Editing an antibody Fv against a Spo0A C-terminal domain

The target was a Eubacteriales protein containing a C-terminal domain of the kind found in the sporulation initiation factor Spo0A. The site was a largely helical surface with adjoining loops, carrying several lysines and arginines and an exposed tryptophan. Every structure and effect below was computational, with each outcome decided by a predicted interface and none by an assay.

Target sequence: MKIYSEDAYHLLHRLGATANYTGFSYLVRALQLCAEEPERLLLVTKWLYPDVAKQYGTNWKAVERNIRTVGRVIWNSNRPLLEDLARRELSQKPCTAQLLAILHASLLPSGSSTDEE

Starting Fv: VH: DVQLQESGPSLVKPSQTLSLTCSVTGDSITDDYWSWIRKFPGNRLEYMGYVDDGGKTYYNPSLKSRISITRDTSKNQYYLDLNSVTTEDTATYYCANLSLEYWGQGTLVTVSA VL: DIVLTQSPATLSVTPGNSVSLSCRASQSVSKFLHWYQQKSHESPRLLIKAASERVSGIPSRFSGSGSGTDFTLSINSVETEDFGMYFCQQDSTLLDTFGGGTKLEIK

The predicted pose of the binder on its target:
């Protein structure tokens, strides 16, 4: 999934997140896993975060906390772009599952057959 | 300086619903996950469940049919409802954040006829 | 469920002496084992996180070690304020679990 890794990296940079945040790497890996199996977005704490945690030698709570920190950085740094990706105004900072869904949808290849979720 | 405080009745009759409130100050409840834990007589601790930053819940499987955790973001409070209690639910109930760094003072709830 | 077994159940110690408290997990929790102190009528207080990381403000006489299934909390030169209950807790999986506790009491 190197192609999606590079796309996710550039998207997060545009949103104001940088690789010096531990959650940057976790978020990139989470998005790769969602690209492989989108159902992971339905149960992030049960399926997604544990799988990221195994790769990085950590636990699911550390993955969640670090992704949440990046979400706050994105919200404070480039809310207009985040809203553009979400295709709507956001009245408050999205929760981590919503953030992941927004970023996942924006990274899908052109020509996906289904609705954005 | 996050602070949590439990409130609710100290006595509940068998078969009723145990209902507790946790009031959070110093942080928004939308910025973390929030837990309920209980400590039985004899010092056994049990993790009961959490509500996440989006309002979704996780429950200890041993309690799944009886437990409900909800929140009210406008009051910065979250709640525990435990249905159909028995004397075995007598315990000190604590609210805490997800990492269990910040705890309330605990409230003893006795289930007795 | 991951079972945490603490031993001994009670430790009697004279202040100034050192003690070690054991926590054994039924399966590996890697380093995701945490130690708490609870005094009478108080809530649990986090001492050590991730097996060995002392929390800010915790005296240096407290230290933790171990990985996998076997963990130790050491208290060097016990002080009178240290008496109370000690619990281990793991969060390597979605369901957190706790040990049964060790009571540290004056000899």
């Amino acid at each position: 999934m190197k192609i999606y890794s590079e796309d996710a990296y550039h998207l997060l940079h545009r949103l104001g997140a940088t690789a010096n945040y531990t959650g940057f790497s976790y978020l990139v890996r989470a998005l790769q896993l969602c690209a492989e199996e989108p159902e992971r977005l339905l149960l992030v704490t049960k399926w997604l975060y544990p799988d990221v945690a195994k790769q990085y030698g950590t636990n699911w709570k550390a993955v969640e906390r670090n992704i949440r920190t990046v979400g706050r950085v994105i919200w404070n740094s480039n809310r207009p772009l985040l809203e553009d990706l979400a295709r709507r105004e956001l009245s408050q900072k999205p929760c981590t599952a919503q953030l992941l869904a927004i970023l996942h949808a924006s990274l899908l290849p052109s020509g996906s057959s289904t609705d954005e979720e | 300086d996050v602070q949590l405080q439990e409130s609710g009745p100290s006595l509940v009759k068998p078969s009723q619903t145990l209902s507790l409130t946790c009031s959070v100050t110093g942080d928004s409840i939308t910025d973390d996950y929030w837990s309920w834990i209980r400590k039985f007589p004899g010092n056994r601790l049990e993790y009961m469940g959490y509500v996440d930053d989006g309002g979704k819940t996780y429950y200890n499987p041993s309690l799944k049919s009886r437990i409900s955790i909800t929140r009210d973001t406008s009051k910065n409070q979250y709640y525990l409802d435990l249905n159909s209690v028995t004397t075995e639910d007598t315990a000190t109930y604590y609210c805490a954040n997800l990492s269990l760094e910040y705890w309330g003072q605990g409230t003893l709830v006795t289930v007795s006829a | 469920d991951i079972v945490l077994t603490q031993s001994p159940a009670t430790l009697s110690v004279t202040p100034g002496n050192s003690v070690s408290l054991s926590c054994r997990a039924s399966q590996s929790v890697s380093k995701f084992l945490h130690w708490y102190q609870q005094k009478s009528h108080e809530s649990p207080r986090l001492l050590i996180k991730a097996a060995s990381e002392r929390v800010s403000g915790i005296p240096s006489r407290f230290s933790g070690s171990g990985s996998g299934t076997d963990f130790t909390l050491s208290i060097n030169s016990v002080e009178t304020e240290d008496f109370g209950m000690y619990f281990c807790q793991q969060d390597s999986t979605l369901l957190d679990t706790f040990g049964g506790g060790t009571k540290l009491e004056i000899k």

Binder residues are marked HC (heavy chain) or LC (light chain), and unmarked residues belong to the target. Numbering runs sequentially along each chain and follows no antibody scheme. Each variant was built from the best design so far, the parent, and compared with it.

The first edit was LC D91R in CDR-L3, where the aspartate hydrogen-bonded to N59 and formed a salt bridge with K61. Given this edit, the variant was expected to fall far short of the parent in binding. It could not be placed reliably on the target. The charge reversal probably turned attraction to K61 into repulsion, while demanding room for a longer side chain.

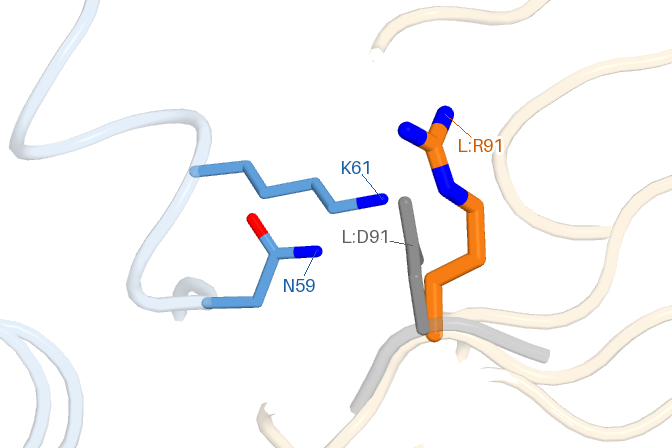
LC D91R laid onto the parent's pose near N59 and K61, with the old side chain gray, the new one orange and target residues blue. These views use one predicted model apiece and draw its polar contacts as dashes; the text follows the consensus of the predictions, so the two can differ.

LC F32Y added a hydroxyl to a CDR-L1 ring that rested against T58 and N59. The variant behaved in the model as a severely compromised binder. Its position on the target was uncertain, so no contact explained why so small an edit cost so much. The hydroxyl may have lacked room beside this loop.

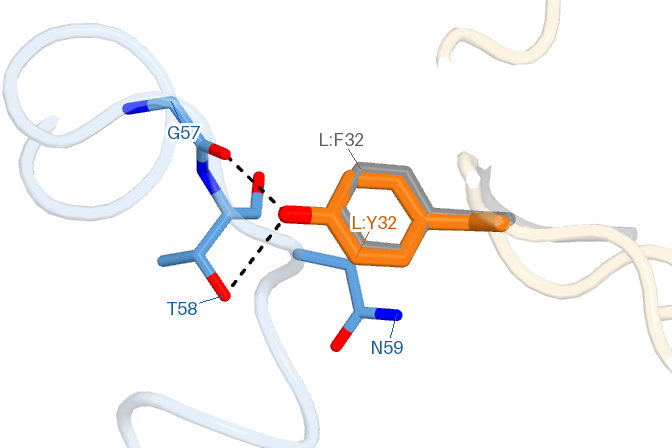
LC F32Y beside G57, T58 and N59.

HC K56N and LC L94K came together. The CDR-H2 lysine had hydrogen-bonded to the backbone of L42, and the CDR-L3 leucine had lain against T45, K46 and W60. This pair tended to worsen predicted binding greatly. HC N56 made no lasting contact, LC K94 kept only W60, and HC Y50 lost its hydrogen bond to T45. Shorter reach at one position and a positive charge near K46 at the other were both plausible causes.

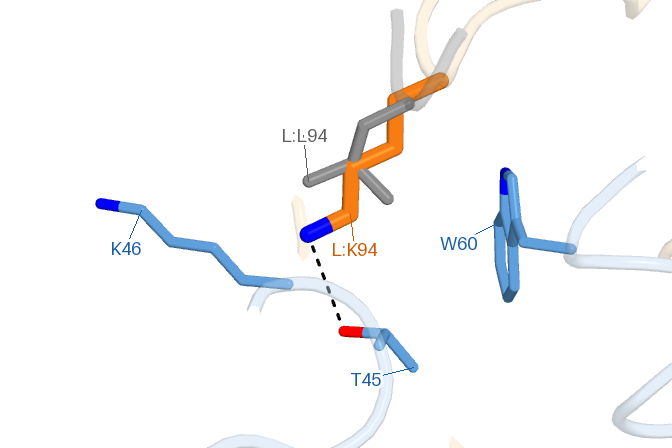
LC L94K with T45, K46 and W60.

HC D53T replaced a CDR-H2 aspartate that touched C95 and hydrogen-bonded to the backbone of T96, while sitting near the like charge of E64. Modeling suggested that the binder lost much of its affinity. No dependable binding geometry emerged. The carboxylate's hydrogen bond to T96 may have been worth more than any relief from repulsion by E64.

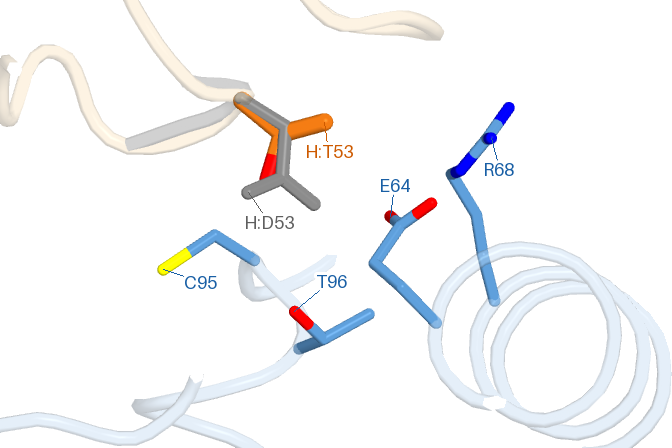
HC D53T laid onto the parent's pose among E64, R68, C95 and T96.

HC D53Y was combined with LC D91Q, replacing the aspartate at C95 and T96 and the aspartate at N59 and K61. Within the binder, these edits sharply decreased predicted affinity. The model could not settle on an arrangement for the complex. Tyrosine may have been too bulky, and glutamine could not form a salt bridge with K61, but their shares could not be separated.

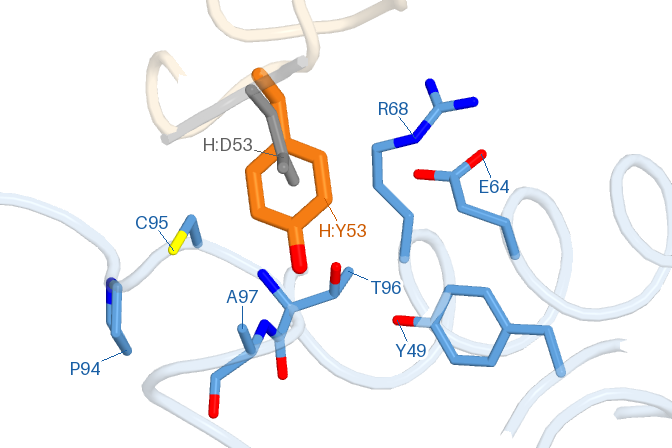
HC D53Y laid onto the parent's pose near Y49, E64, R68 and the stretch from P94 to A97.

HC D53S and LC F32M exchanged the aspartate bonded to T96 for a small hydroxyl, and the ring on T58 and N59 for a flexible chain. Scoring suggested much poorer binding. The docking was again too uncertain to read. Serine, like threonine, may have been a poor substitute for the carboxylate, although loss of the flat ring could also have contributed.

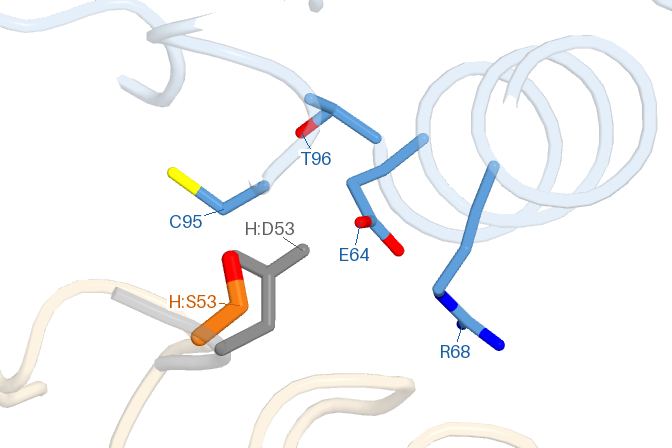
HC D53S among E64, R68, C95 and T96.

HC D31L was paired with HC K56N. The CDR-H1 aspartate had used its backbone to hydrogen-bond to R68, and the lysine had reached the backbone of L42. Given these edits, the variant was expected to bind far less well than the parent. HC L31 kept the backbone bond and leaned on K93, while HC N56 again found no stable partner. Both K56N variants had now lost the L42 bond, but removing an acid near R68 and K93 might also have hurt.

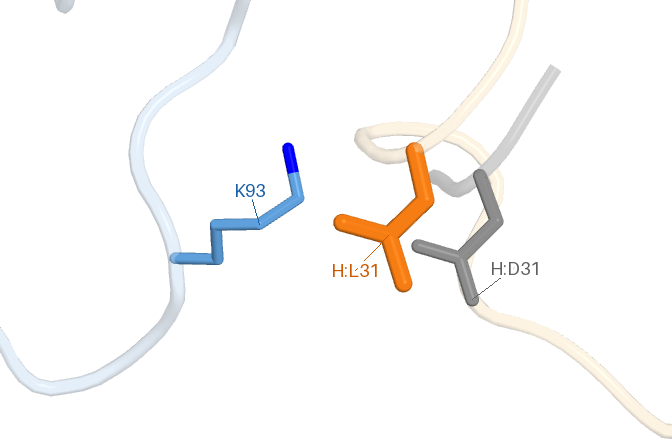
HC D31L beside K93.

HC L98N and LC L94G removed a leucine from each CDR3. The HC leucine had touched W60 and K61 and bonded to K61 through its backbone, while the LC leucine covered T45, K46 and W60. The variant behaved in the model as an improved binder and became the parent. HC N98 kept its contacts with K61, LC G94 only grazed K46 and W60, and HC Y58 came to rest on K46. Removing the LC side chain may have let the neighboring loop approach K46, though neither edit was isolated here.

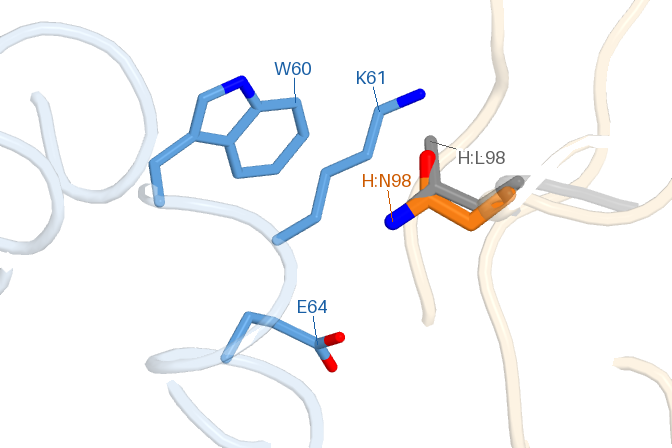
HC L98N near W60, K61 and E64.

HC Y58D and HC S99D followed. The CDR-H2 tyrosine lay against K46, and the CDR-H3 serine had no consistent contact with the target. This pair tended to improve predicted binding, and both edits were carried forward. HC D58 formed a salt bridge with K46, and HC D99 formed one with R65. Matching acids to these basic side chains was the likely benefit, although the gain could not be divided between them.

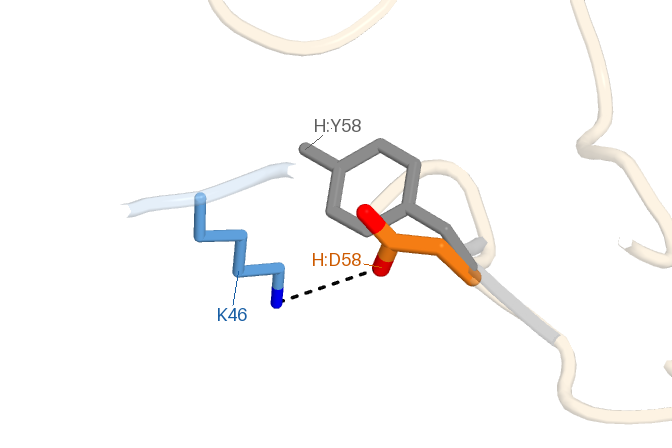
HC Y58D beside K46.

HC D31W and HC Y33K both fell in CDR-H1. In this parent the aspartate had a salt bridge with K93 as well as its backbone bond to R68, and the tyrosine spanned T45, W60 and E64. Modeling suggested a large loss of affinity. HC W31 kept the backbone bond and lay against R72 and K93. HC K33 paired with E64 but left T45, and HC Y50 lost its bond to T45. Even with another salt bridge appearing between HC D27 and R72, the new contacts apparently could not replace the original acid and ring.

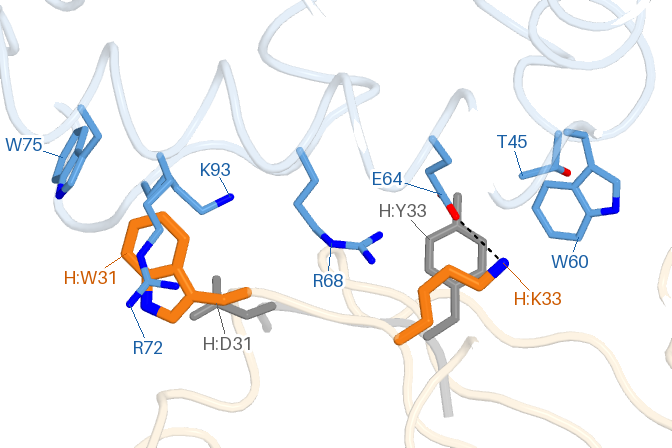
HC Y33K and HC D31W with T45, W60, E64, R68, R72, W75 and K93.

HC K56L and LC F32Q replaced a lysine that now only brushed L42 and the ring resting on T58 and N59. Within the binder, these edits decreased predicted affinity. HC L56 made no persistent contact. LC Q32 stayed on the loop and hydrogen-bonded to N59, but LC D91 lost its backbone bond to that residue. The glutamine may have disturbed the existing arrangement at N59, though an effect of the leucine could not be excluded.

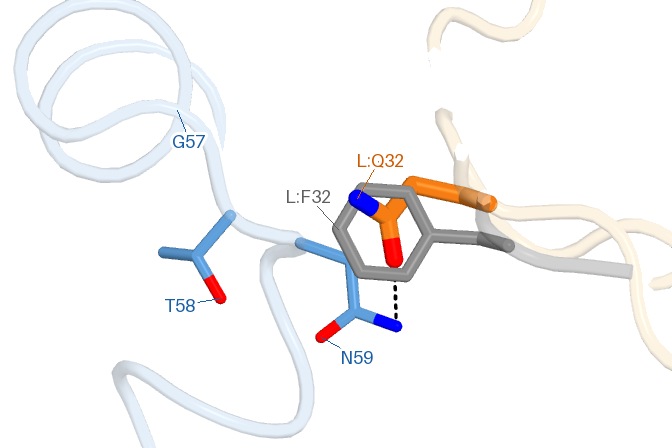
LC F32Q beside G57, T58 and N59.

HC D53V was combined with LC S92N. The aspartate touched C95 and bonded to T96, including its backbone, while the CDR-L3 serine skimmed N59 and W60. Scoring suggested far poorer binding. HC V53 sat against R68 and C95 with no bond to T96, and LC N92 remained marginal. The valine was the likelier cause, since every replacement of HC D53 had accompanied a large predicted loss.

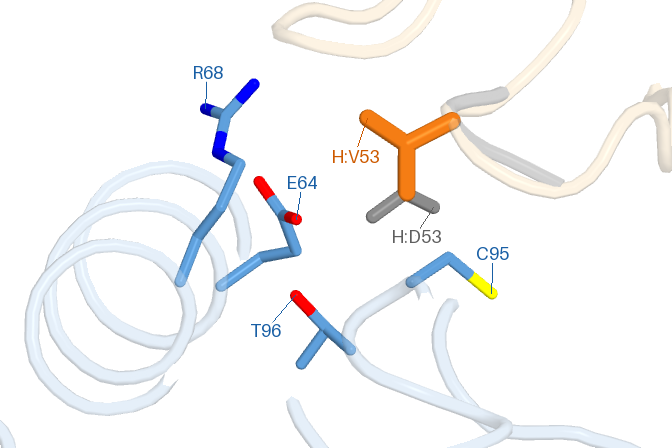
HC D53V among E64, R68, C95 and T96.

LC S92R altered the same serine at the edge of N59 and W60, this time alone. Given this edit, the variant was expected to roughly equal the parent in binding, and the serine was kept. The arginine made only glancing contact with T58, N59 and W60. This position probably lay too far out for its size or charge to matter much.

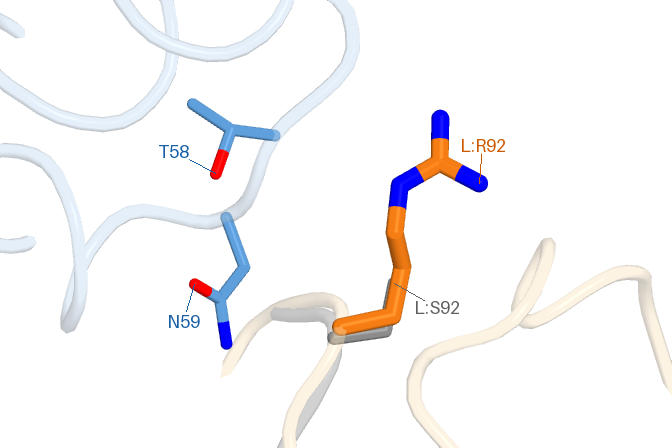
LC S92R near T58 and N59.

HC N98L restored the original leucine in place of the asparagine that touched K61 and bonded to it through the backbone. The variant behaved in the model as a binder about equivalent to the parent, which was retained. Leucine regained contact with W60 and kept both interactions with K61. The shared backbone bond seemed to matter more than polarity, which hinted that LC L94G had supplied the earlier gain.

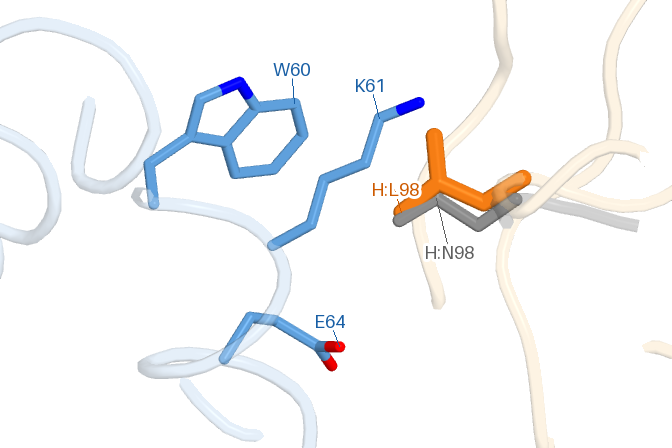
HC N98L near W60, K61 and E64.

LC G94F put an aromatic ring where glycine made only faint contact with W60. This edit tended to improve predicted binding, and the variant became the parent. The phenylalanine itself still scarcely reached W60. Elsewhere, HC Y33 gained a hydrogen bond to T45 and HC D58 pressed against K46, while HC Y50 gave up its T45 bond and its contact with W60. The benefit was probably indirect, through a shift in neighboring residues, since side-chain size could not explain both glycine and phenylalanine doing well.

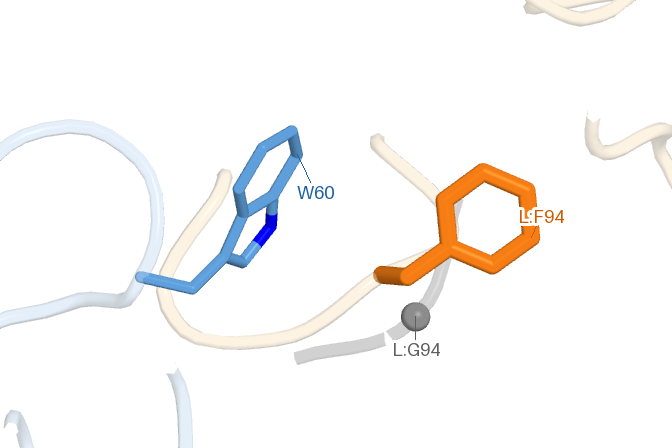
LC G94F beside W60.

HC Y50D and HC D99N removed a CDR-H2 ring lying on T45 and the charge paired with R65. Modeling suggested that the binder lost a great deal of affinity. HC D50 had no regular contact with the target, HC N99 held R65 by a hydrogen bond only, and HC Y33 came away from T45. Lost packing around T45 and the lost salt bridge could each have been responsible.

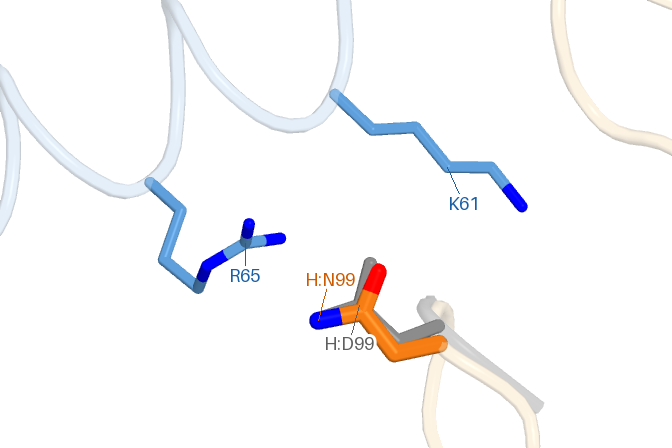
HC D99N near K61 and R65.

HC N98I placed a beta-branched side chain where asparagine touched K61 and made the backbone bond to it. Within the binder, this edit decreased predicted affinity. Isoleucine kept that bond and touched W60 and K61, much as leucine had. The hydrogen bond to T45 passed from HC Y33 back to HC Y50, which also regained W60. Since leucine had been tolerated, albeit in an earlier parent, branching near the backbone was a likelier problem than hydrophobicity.

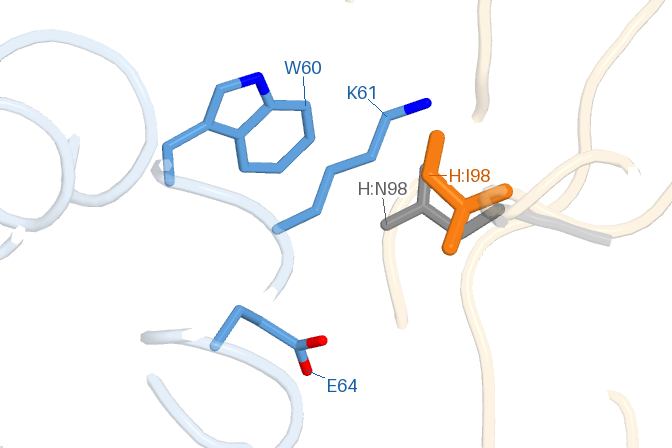
HC N98I near W60, K61 and E64.

The best design overall was the LC G94F variant, which differed from the start by HC Y58D, HC L98N, HC S99D and LC L94F. Its interface was modeled with confidence, and it was predicted to bind far better than the starting Fv.

Final Fv: VH: DVQLQESGPSLVKPSQTLSLTCSVTGDSITDDYWSWIRKFPGNRLEYMGYVDDGGKTDYNPSLKSRISITRDTSKNQYYLDLNSVTTEDTATYYCANNDLEYWGQGTLVTVSA VL: DIVLTQSPATLSVTPGNSVSLSCRASQSVSKFLHWYQQKSHESPRLLIKAASERVSGIPSRFSGSGSGTDFTLSINSVETEDFGMYFCQQDSTFLDTFGGGTKLEIK

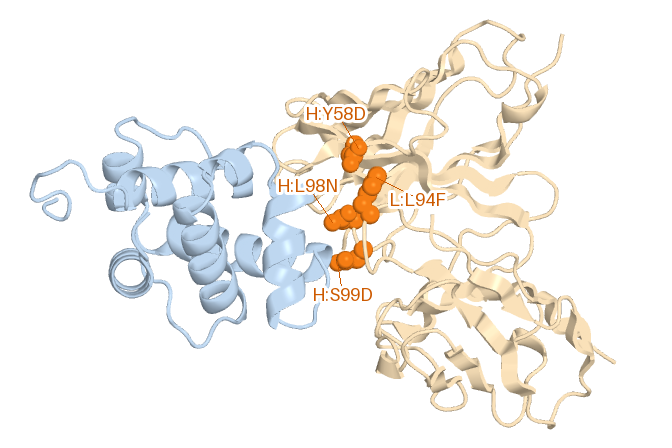
The whole final complex, with the target pale blue, the binder pale orange and side chains that differ from the start as orange spheres.

For this target, the predictions favored acids facing the basic residues: LC D91 and LC D96 at K61, HC D32 at R68, HC D31 at K93, HC D58 at K46 and HC D99 at R65. They also favored aspartate at HC 53, bonded to T96 despite the nearby E64. Aromatic rings carried much of the packing, with HC Y33 across T45, W60 and E64, HC Y50 on T45, and LC F32 on T58 and N59. HC 98 bonded to K61 through its backbone and accepted asparagine or leucine. Phenylalanine was preferred at LC 94, apparently indirectly, and LC 92 tolerated arginine.

The predictions argued most directly against arginine at LC 91, tyrosine at LC 32, threonine at HC 53 and isoleucine at HC 98, each tested alone. Variants replacing HC D31, HC Y33, HC Y50, HC K56 or HC D99 also fared worse, but only in paired edits, so the case for keeping each was less certain.